# A nanobody against a DUF3343 protein

The target is a bacterial DUF3343 domain-containing protein, possibly just one domain of it. The binder is a 122-residue nanobody, numbered sequentially rather than by an antibody scheme.

Target sequence: MVNDQDYVAIFHSIHRVLRAEQLLKQRQVAFLLIPVPRKLTSDCGLALRIAPANLAAVFAELAGAGLLPPELYQLRGGEYVALDPEALAPSAGTT

Starting nanobody: QVQLQESGGGSVQPGGSLTLSCAASGYIFSIFAMGWFRQAPGKENEGVAAISHDGSSTTYADSVKGRFTISRDNAKDTVYLRMNSLKPEDTAIYYCASDPYQDWGRGPPQYWGQGTQVTVSS

Structure prediction before any mutation:
Amino acid sequence: MVNDQDYVAIFHSIHRVLRAEQLLKQRQVAFLLIPVPRKLTSDCGLALRIAPANLAAVFAELAGAGLLPPELYQLRGGEYVALDPEALAPSAGTT
Amino acid sequence: QVQLQESGGGSVQPGGSLTLSCAASGYIFSIFAMGWFRQAPGKENEGVAAISHDGSSTTYADSVKGRFTISRDNAKDTVYLRMNSLKPEDTAIYYCASDPYQDWGRGPPQYWGQGTQVTVSS
């Protein structure tokens, strides 16, 4: 279901996760729509599973669309490690 | 703010070697693809080498295959270009670049360095 080193992005809104899915499909960025892993929440819902190779591209697209997930985790050795979603979409800072 | 800073350029004789470094800051380097580009006087910018976020995939321009090696150290947020058997045709400004797409297929690289001069002359 979630492979080691994969990422899970949680949106807390079915509307937002489905909009994220639509955007990523349109941009041809690979991901999977999965049920939120029970280790991360008791609530039912959907999340995006993202392979490491696609993480930067996913966040570049989501940031540009105002769809950053509020929570991001990486599966490492059977445990989910929380990450700061805003750190993955830094501003370019170019003038 | 994302910064890419190249170093290691200089002048060498044909057949010589140089290693370029590019230090990255201001973002999570380990999830981005990295690459080296170069621009010789009067020529268009060309891709030289690229490396995936985890270092598992590398690609090279035909003109540098077997002579150049790209590598990265995600613990040091640094990408390297080891250049051996240098030729006068390798004279150029070399640029470090970074992109969120591992295939670079969405247009120009997202982030660019300032460039470092490599001169190969007899």

The target's site includes an alanine-rich helical stretch from P52 to E61, flanked by R27 to V29 and by A87 to S91. All structures and binding effects here are predictions, not measurements. Each step modifies the current lead, the best design so far.

## CDR3 and the helical face

Step 1. What is the expected binding outcome of Y to H at position 101?

Result: Much diminished binding is predicted. The binder's Y101 rests against target V29 and A57 and hydrogen-bonds to E61. With histidine, the nanobody has no reliable placement, perhaps because the smaller ring cannot do both jobs.

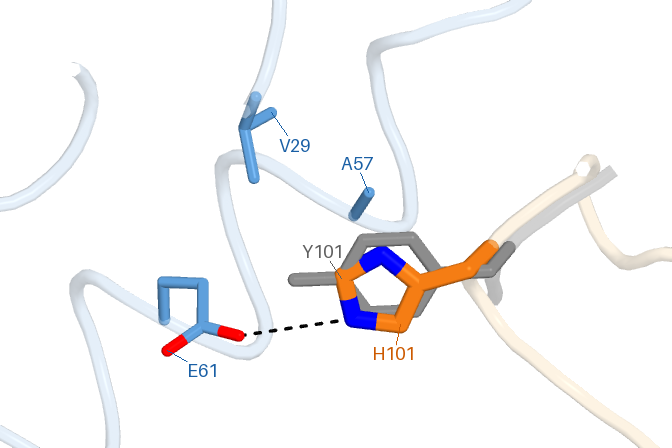
Y to H at 101 beside V29, A57 and E61, with the old side chain gray, the new one orange and target residues blue. Dashes in these pictures mark polar contacts in a single prediction; the text counts only contacts that most of the models share.

Step 2. Claim: G to L at position 26, with P to T at 100, improves predicted binding. Agree or disagree?

Result: Disagree; it is predicted to bind far worse. In the lead, G26 only grazes target P90, while P100 sits on A56 and A60 and shares a backbone hydrogen bond with A57. The variant's position is uncertain, and either replacement could be responsible.

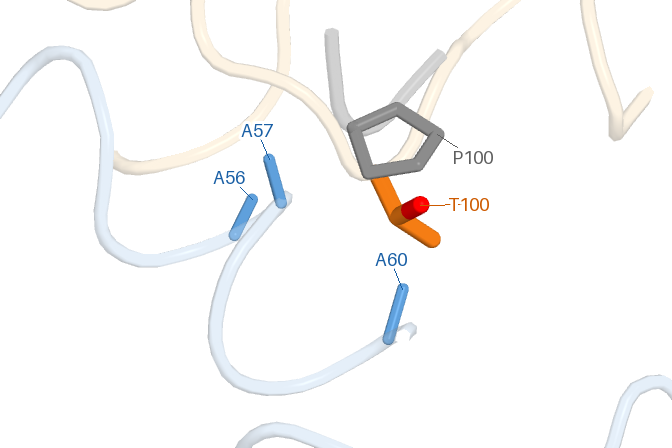
P to T at 100, overlaid on the earlier pose, with target A56, A57 and A60.

Step 3. Weaker or stronger: the binder with Q to M at position 110?

Result: Stronger, by prediction, and this becomes the current lead. Glutamine makes no lasting contact, whereas methionine lies against target P90, a plausible partner for a flexible, nonpolar side chain. The binder's Y111 also trades its contact with A92 for a hydrogen bond to the S91 backbone, while its V2 and Y27 let go of P90.

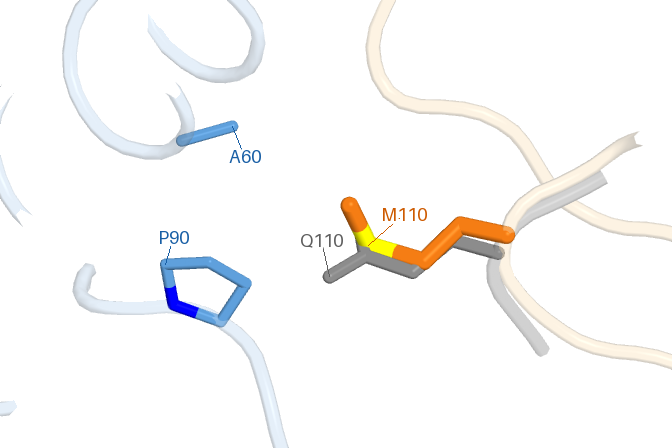
Q to M at 110, with target A60 and P90.

Step 4. What should we expect from Y to R at position 101?

Result: A large loss of predicted binding. Arginine could in principle pair with target E61, but no dependable complex emerges. Charge alone seems a poor substitute for tyrosine's fit against V29, A57 and E61.

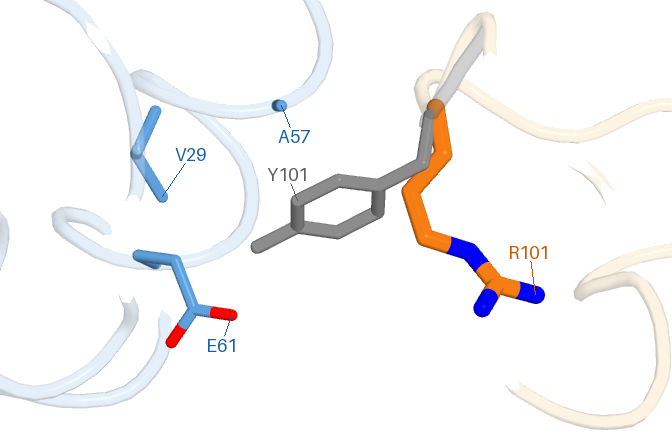
Y to R at 101, overlaid on the earlier pose, with target V29, A57 and E61.

Step 5. Claim: I to Q at position 28, with P to T at 100, makes a better binder in the model. Agree or disagree?

Result: Disagree; modelled binding is far worse, with no settled pose. The binder's I28 lies on target A87 and L88, and P100 on A56 and A60. Both replacements bring polar groups to nonpolar patches, though their effects cannot be separated.

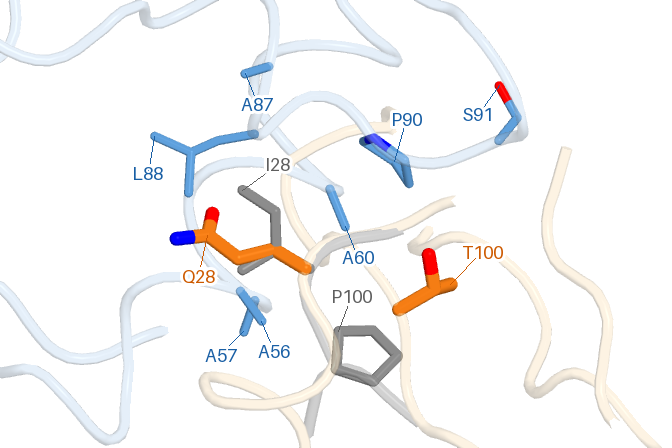
P to T at 100 and I to Q at 28, overlaid on the earlier pose, with target A56, A57, A60, A87, L88, P90 and S91.

Step 6. Weaker or stronger: P to F at position 100?

Result: Much weaker, the prediction says, and the nanobody cannot be placed with confidence. Phenylalanine is nonpolar too, but may be too bulky for proline's seat on target A56 and A60.

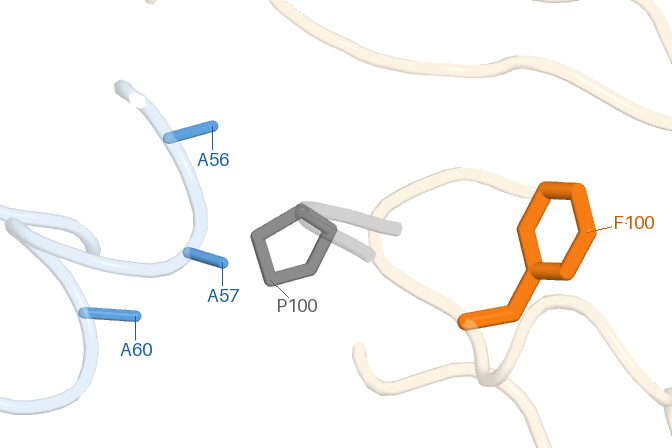
P to F at 100, overlaid on the earlier pose, with target A56, A57 and A60.

Step 7. How is P to A at position 100 expected to affect binding?

Result: Computed binding falls sharply, again without a clear pose. Alanine is small, so crowding cannot be the whole story. Proline's ring restrains the backbone, which may shape CDR3 to meet target A56 and A60.

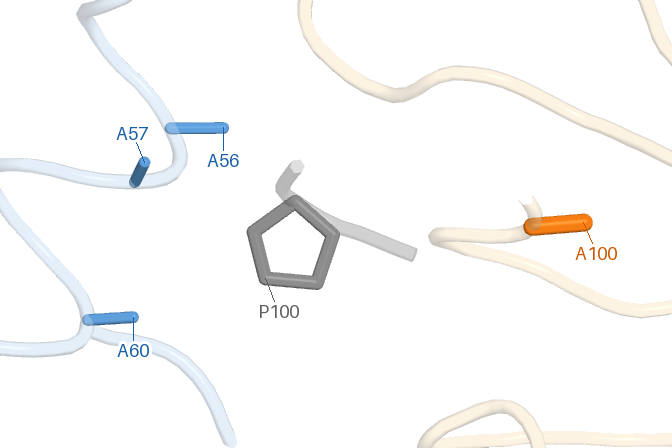
P to A at 100, overlaid on the earlier pose, with target A56, A57 and A60.

## The aromatic side chains and their neighbors

Step 8. Claim: F to H at position 32, with Y to M at 101, raises predicted affinity. Agree or disagree?

Result: Disagree; predicted binding is far worse and the pose unresolved. Histidine is more polar than the F32 that covers target A56, and methionine lacks the hydroxyl that Y101 can offer E61. Either could matter.

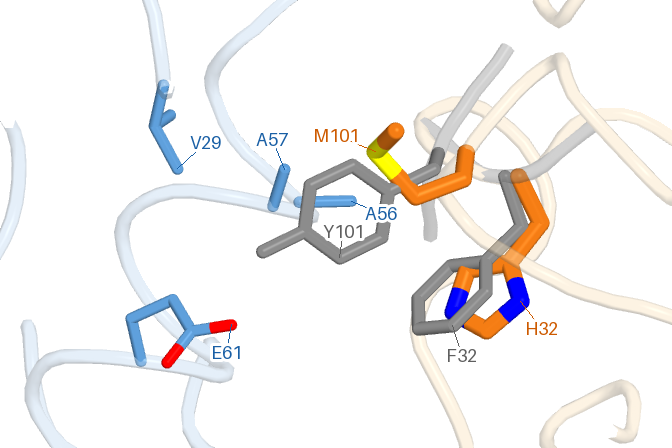
Y to M at 101 and F to H at 32, overlaid on the earlier pose, with target V29, A56, A57 and E61.

Step 9. Weaker or stronger: Y to K at position 111?

Result: Much weaker in the model. The lead's Y111 hydrogen-bonds to the backbone of target S91, and the lysine variant finds no convincing placement. Lysine can donate hydrogen bonds, so the ring's shape or its support of the loop may be what is missing.

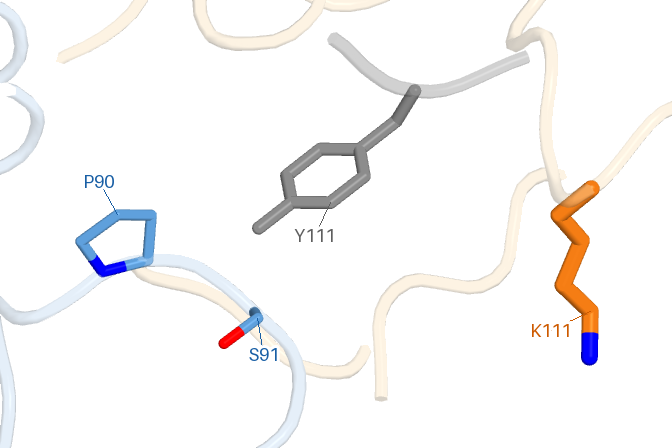
Y to K at 111, overlaid on the earlier pose, with target P90 and S91.

Step 10. What is the expected effect of P to G at position 100?

Result: Binding is predicted to drop greatly, with no trustworthy pose. Glycine loosens the backbone and leaves no side chain for target A56 and A60, consistent with a need for proline's compact rigidity.

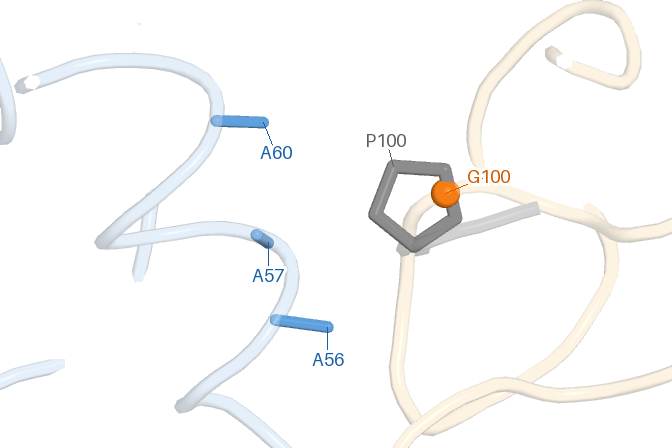
P to G at 100, overlaid on the earlier pose, with target A56, A57 and A60.

Step 11. Claim: F to Y at position 32 beats the current lead in predicted binding. Agree or disagree?

Result: Agree, it is predicted to bind better, and Y32 joins M110 in the lead. Both rings lie against target A56. Tyrosine adds a hydroxyl but no new partner, so the contacts do not explain the gain.

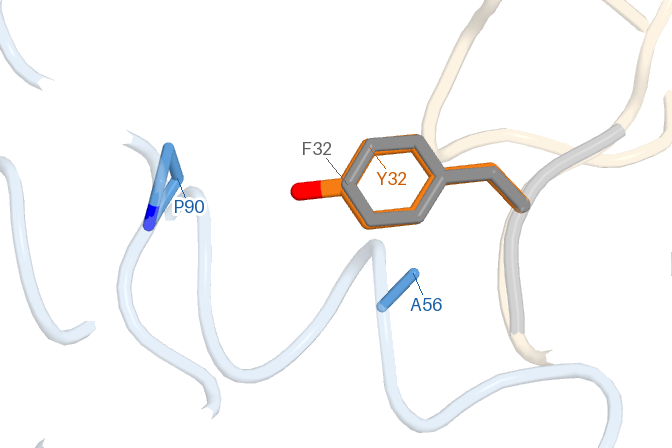
F to Y at 32, with target A56 and P90.

Step 12. Weaker or stronger: P to W at position 100, together with Y to T at 101?

Result: Far weaker, as computed, and the binding position is unclear. The lead uses these residues to cover target V29, A56, A57, A60 and E61. Tryptophan may crowd the helix and threonine may fall short, but neither is tested alone.

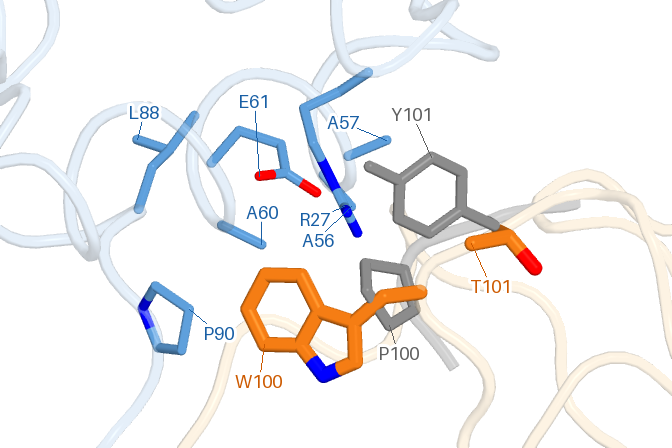
P to W at 100 and Y to T at 101, overlaid on the earlier pose, with target R27, A56, A57, A60, E61, L88 and P90.

## The three CDRs around the helix

Step 13. What binding outcome is expected from I to V at position 31?

Result: Diminished binding is predicted. Isoleucine reaches target L55, A56 and L88, while the shorter valine keeps only L55. The binder's R106 gains a salt bridge with E61 but loses its hydrogen bond to the Q28 backbone, an exchange that apparently does not make up for the lost packing.

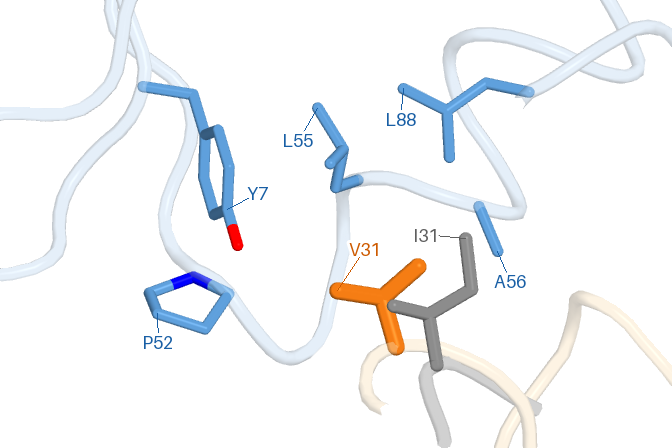
I to V at 31, with target Y7, P52, L55, A56 and L88.

Step 14. Claim: Y to L at position 101 gives a better predicted binder. Agree or disagree?

Result: Disagree; it is expected to bind far worse and has no well-defined pose. Leucine could suit target V29 and A57, but its side chain cannot hydrogen-bond to E61. Alongside histidine and arginine, this suggests a need for both tyrosine's ring and its hydroxyl.

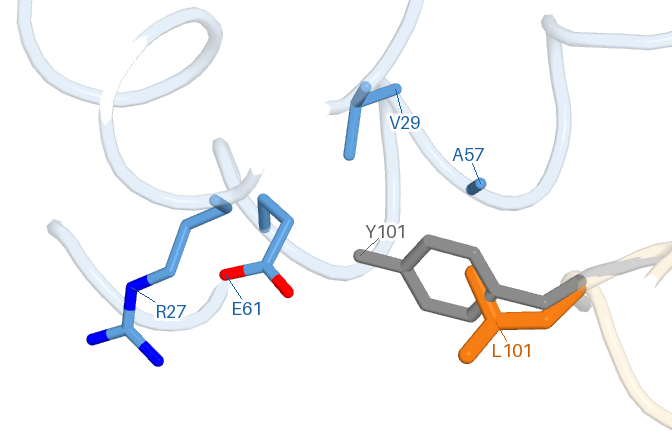
Y to L at 101, with target R27, V29, A57 and E61.

Step 15. Weaker or stronger: Q to V at position 102?

Result: Much weaker by prediction, with no secure placement. The binder's Q102 merely brushes target A53, too little to explain the drop. Valine's branching might disturb the loop.

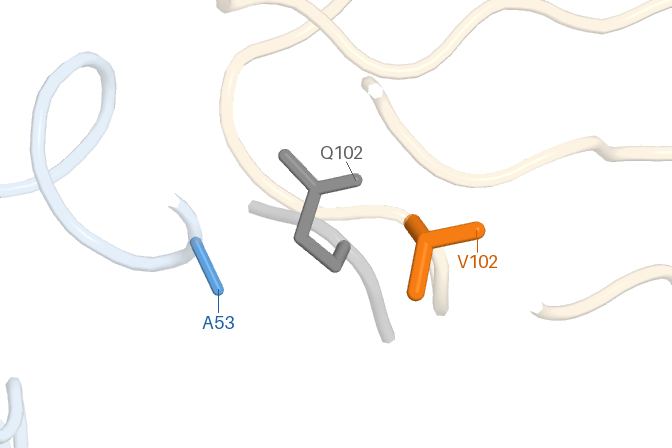
Q to V at 102, with target A53.

Step 16. What is the expected outcome of I to V at position 28, with H to F at 53?

Result: Predicted binding improves, and both replacements enter the lead. The binder's I28 by now hardly reaches target A87, whereas V28 settles against L88. The binder's F53 covers target P52 and A53 as histidine did, and may suit that nonpolar patch better. The credit cannot be divided.

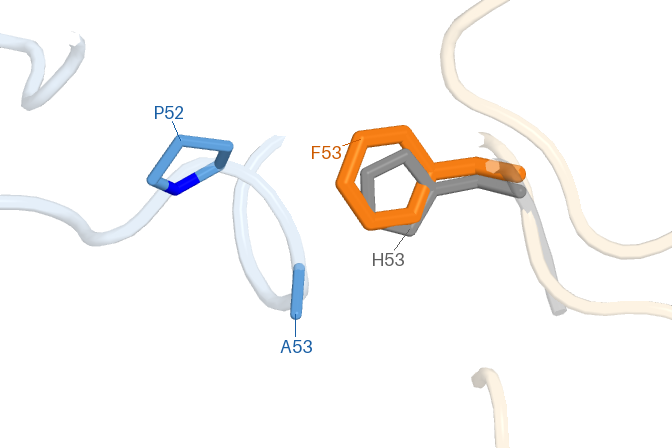
H to F at 53, with target P52 and A53.

## What this target wants

The best design carries V28, Y32, F53 and M110. It is predicted to bind far better than the start, with a confidently modelled interface.

Final nanobody: QVQLQESGGGSVQPGGSLTLSCAASGYVFSIYAMGWFRQAPGKENEGVAAISFDGSSTTYADSVKGRFTISRDNAKDTVYLRMNSLKPEDTAIYYCASDPYQDWGRGPPMYWGQGTQVTVSS

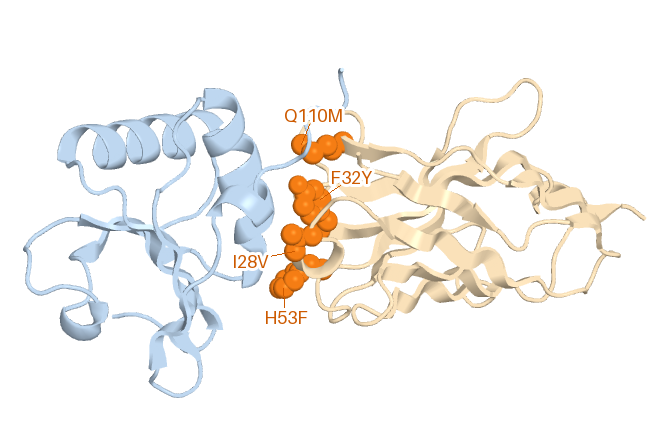
The final complex, target pale blue and binder pale orange, with side chains that differ from the start as orange spheres.

The predictions favor a CDR3 built around P100, compact and rigid on target A56 and A60 with a backbone hydrogen bond to A57, and Y101, which covers V29 and A57 and hydrogen-bonds to E61. Polar side chains hold the edges: the binder's R106 meets the target backbone at R27 and Q28, and Y111 meets it at S91.

Around that core, they favor mostly nonpolar packing: I31 on target L55 and A56, Y32 on A56, M110 on P90, and V28 and F53, supported only as a pair, on L88 and on P52 and A53. They argue against replacing P100 or Y101, shortening I31 to valine, or putting valine at 102 or lysine at 111.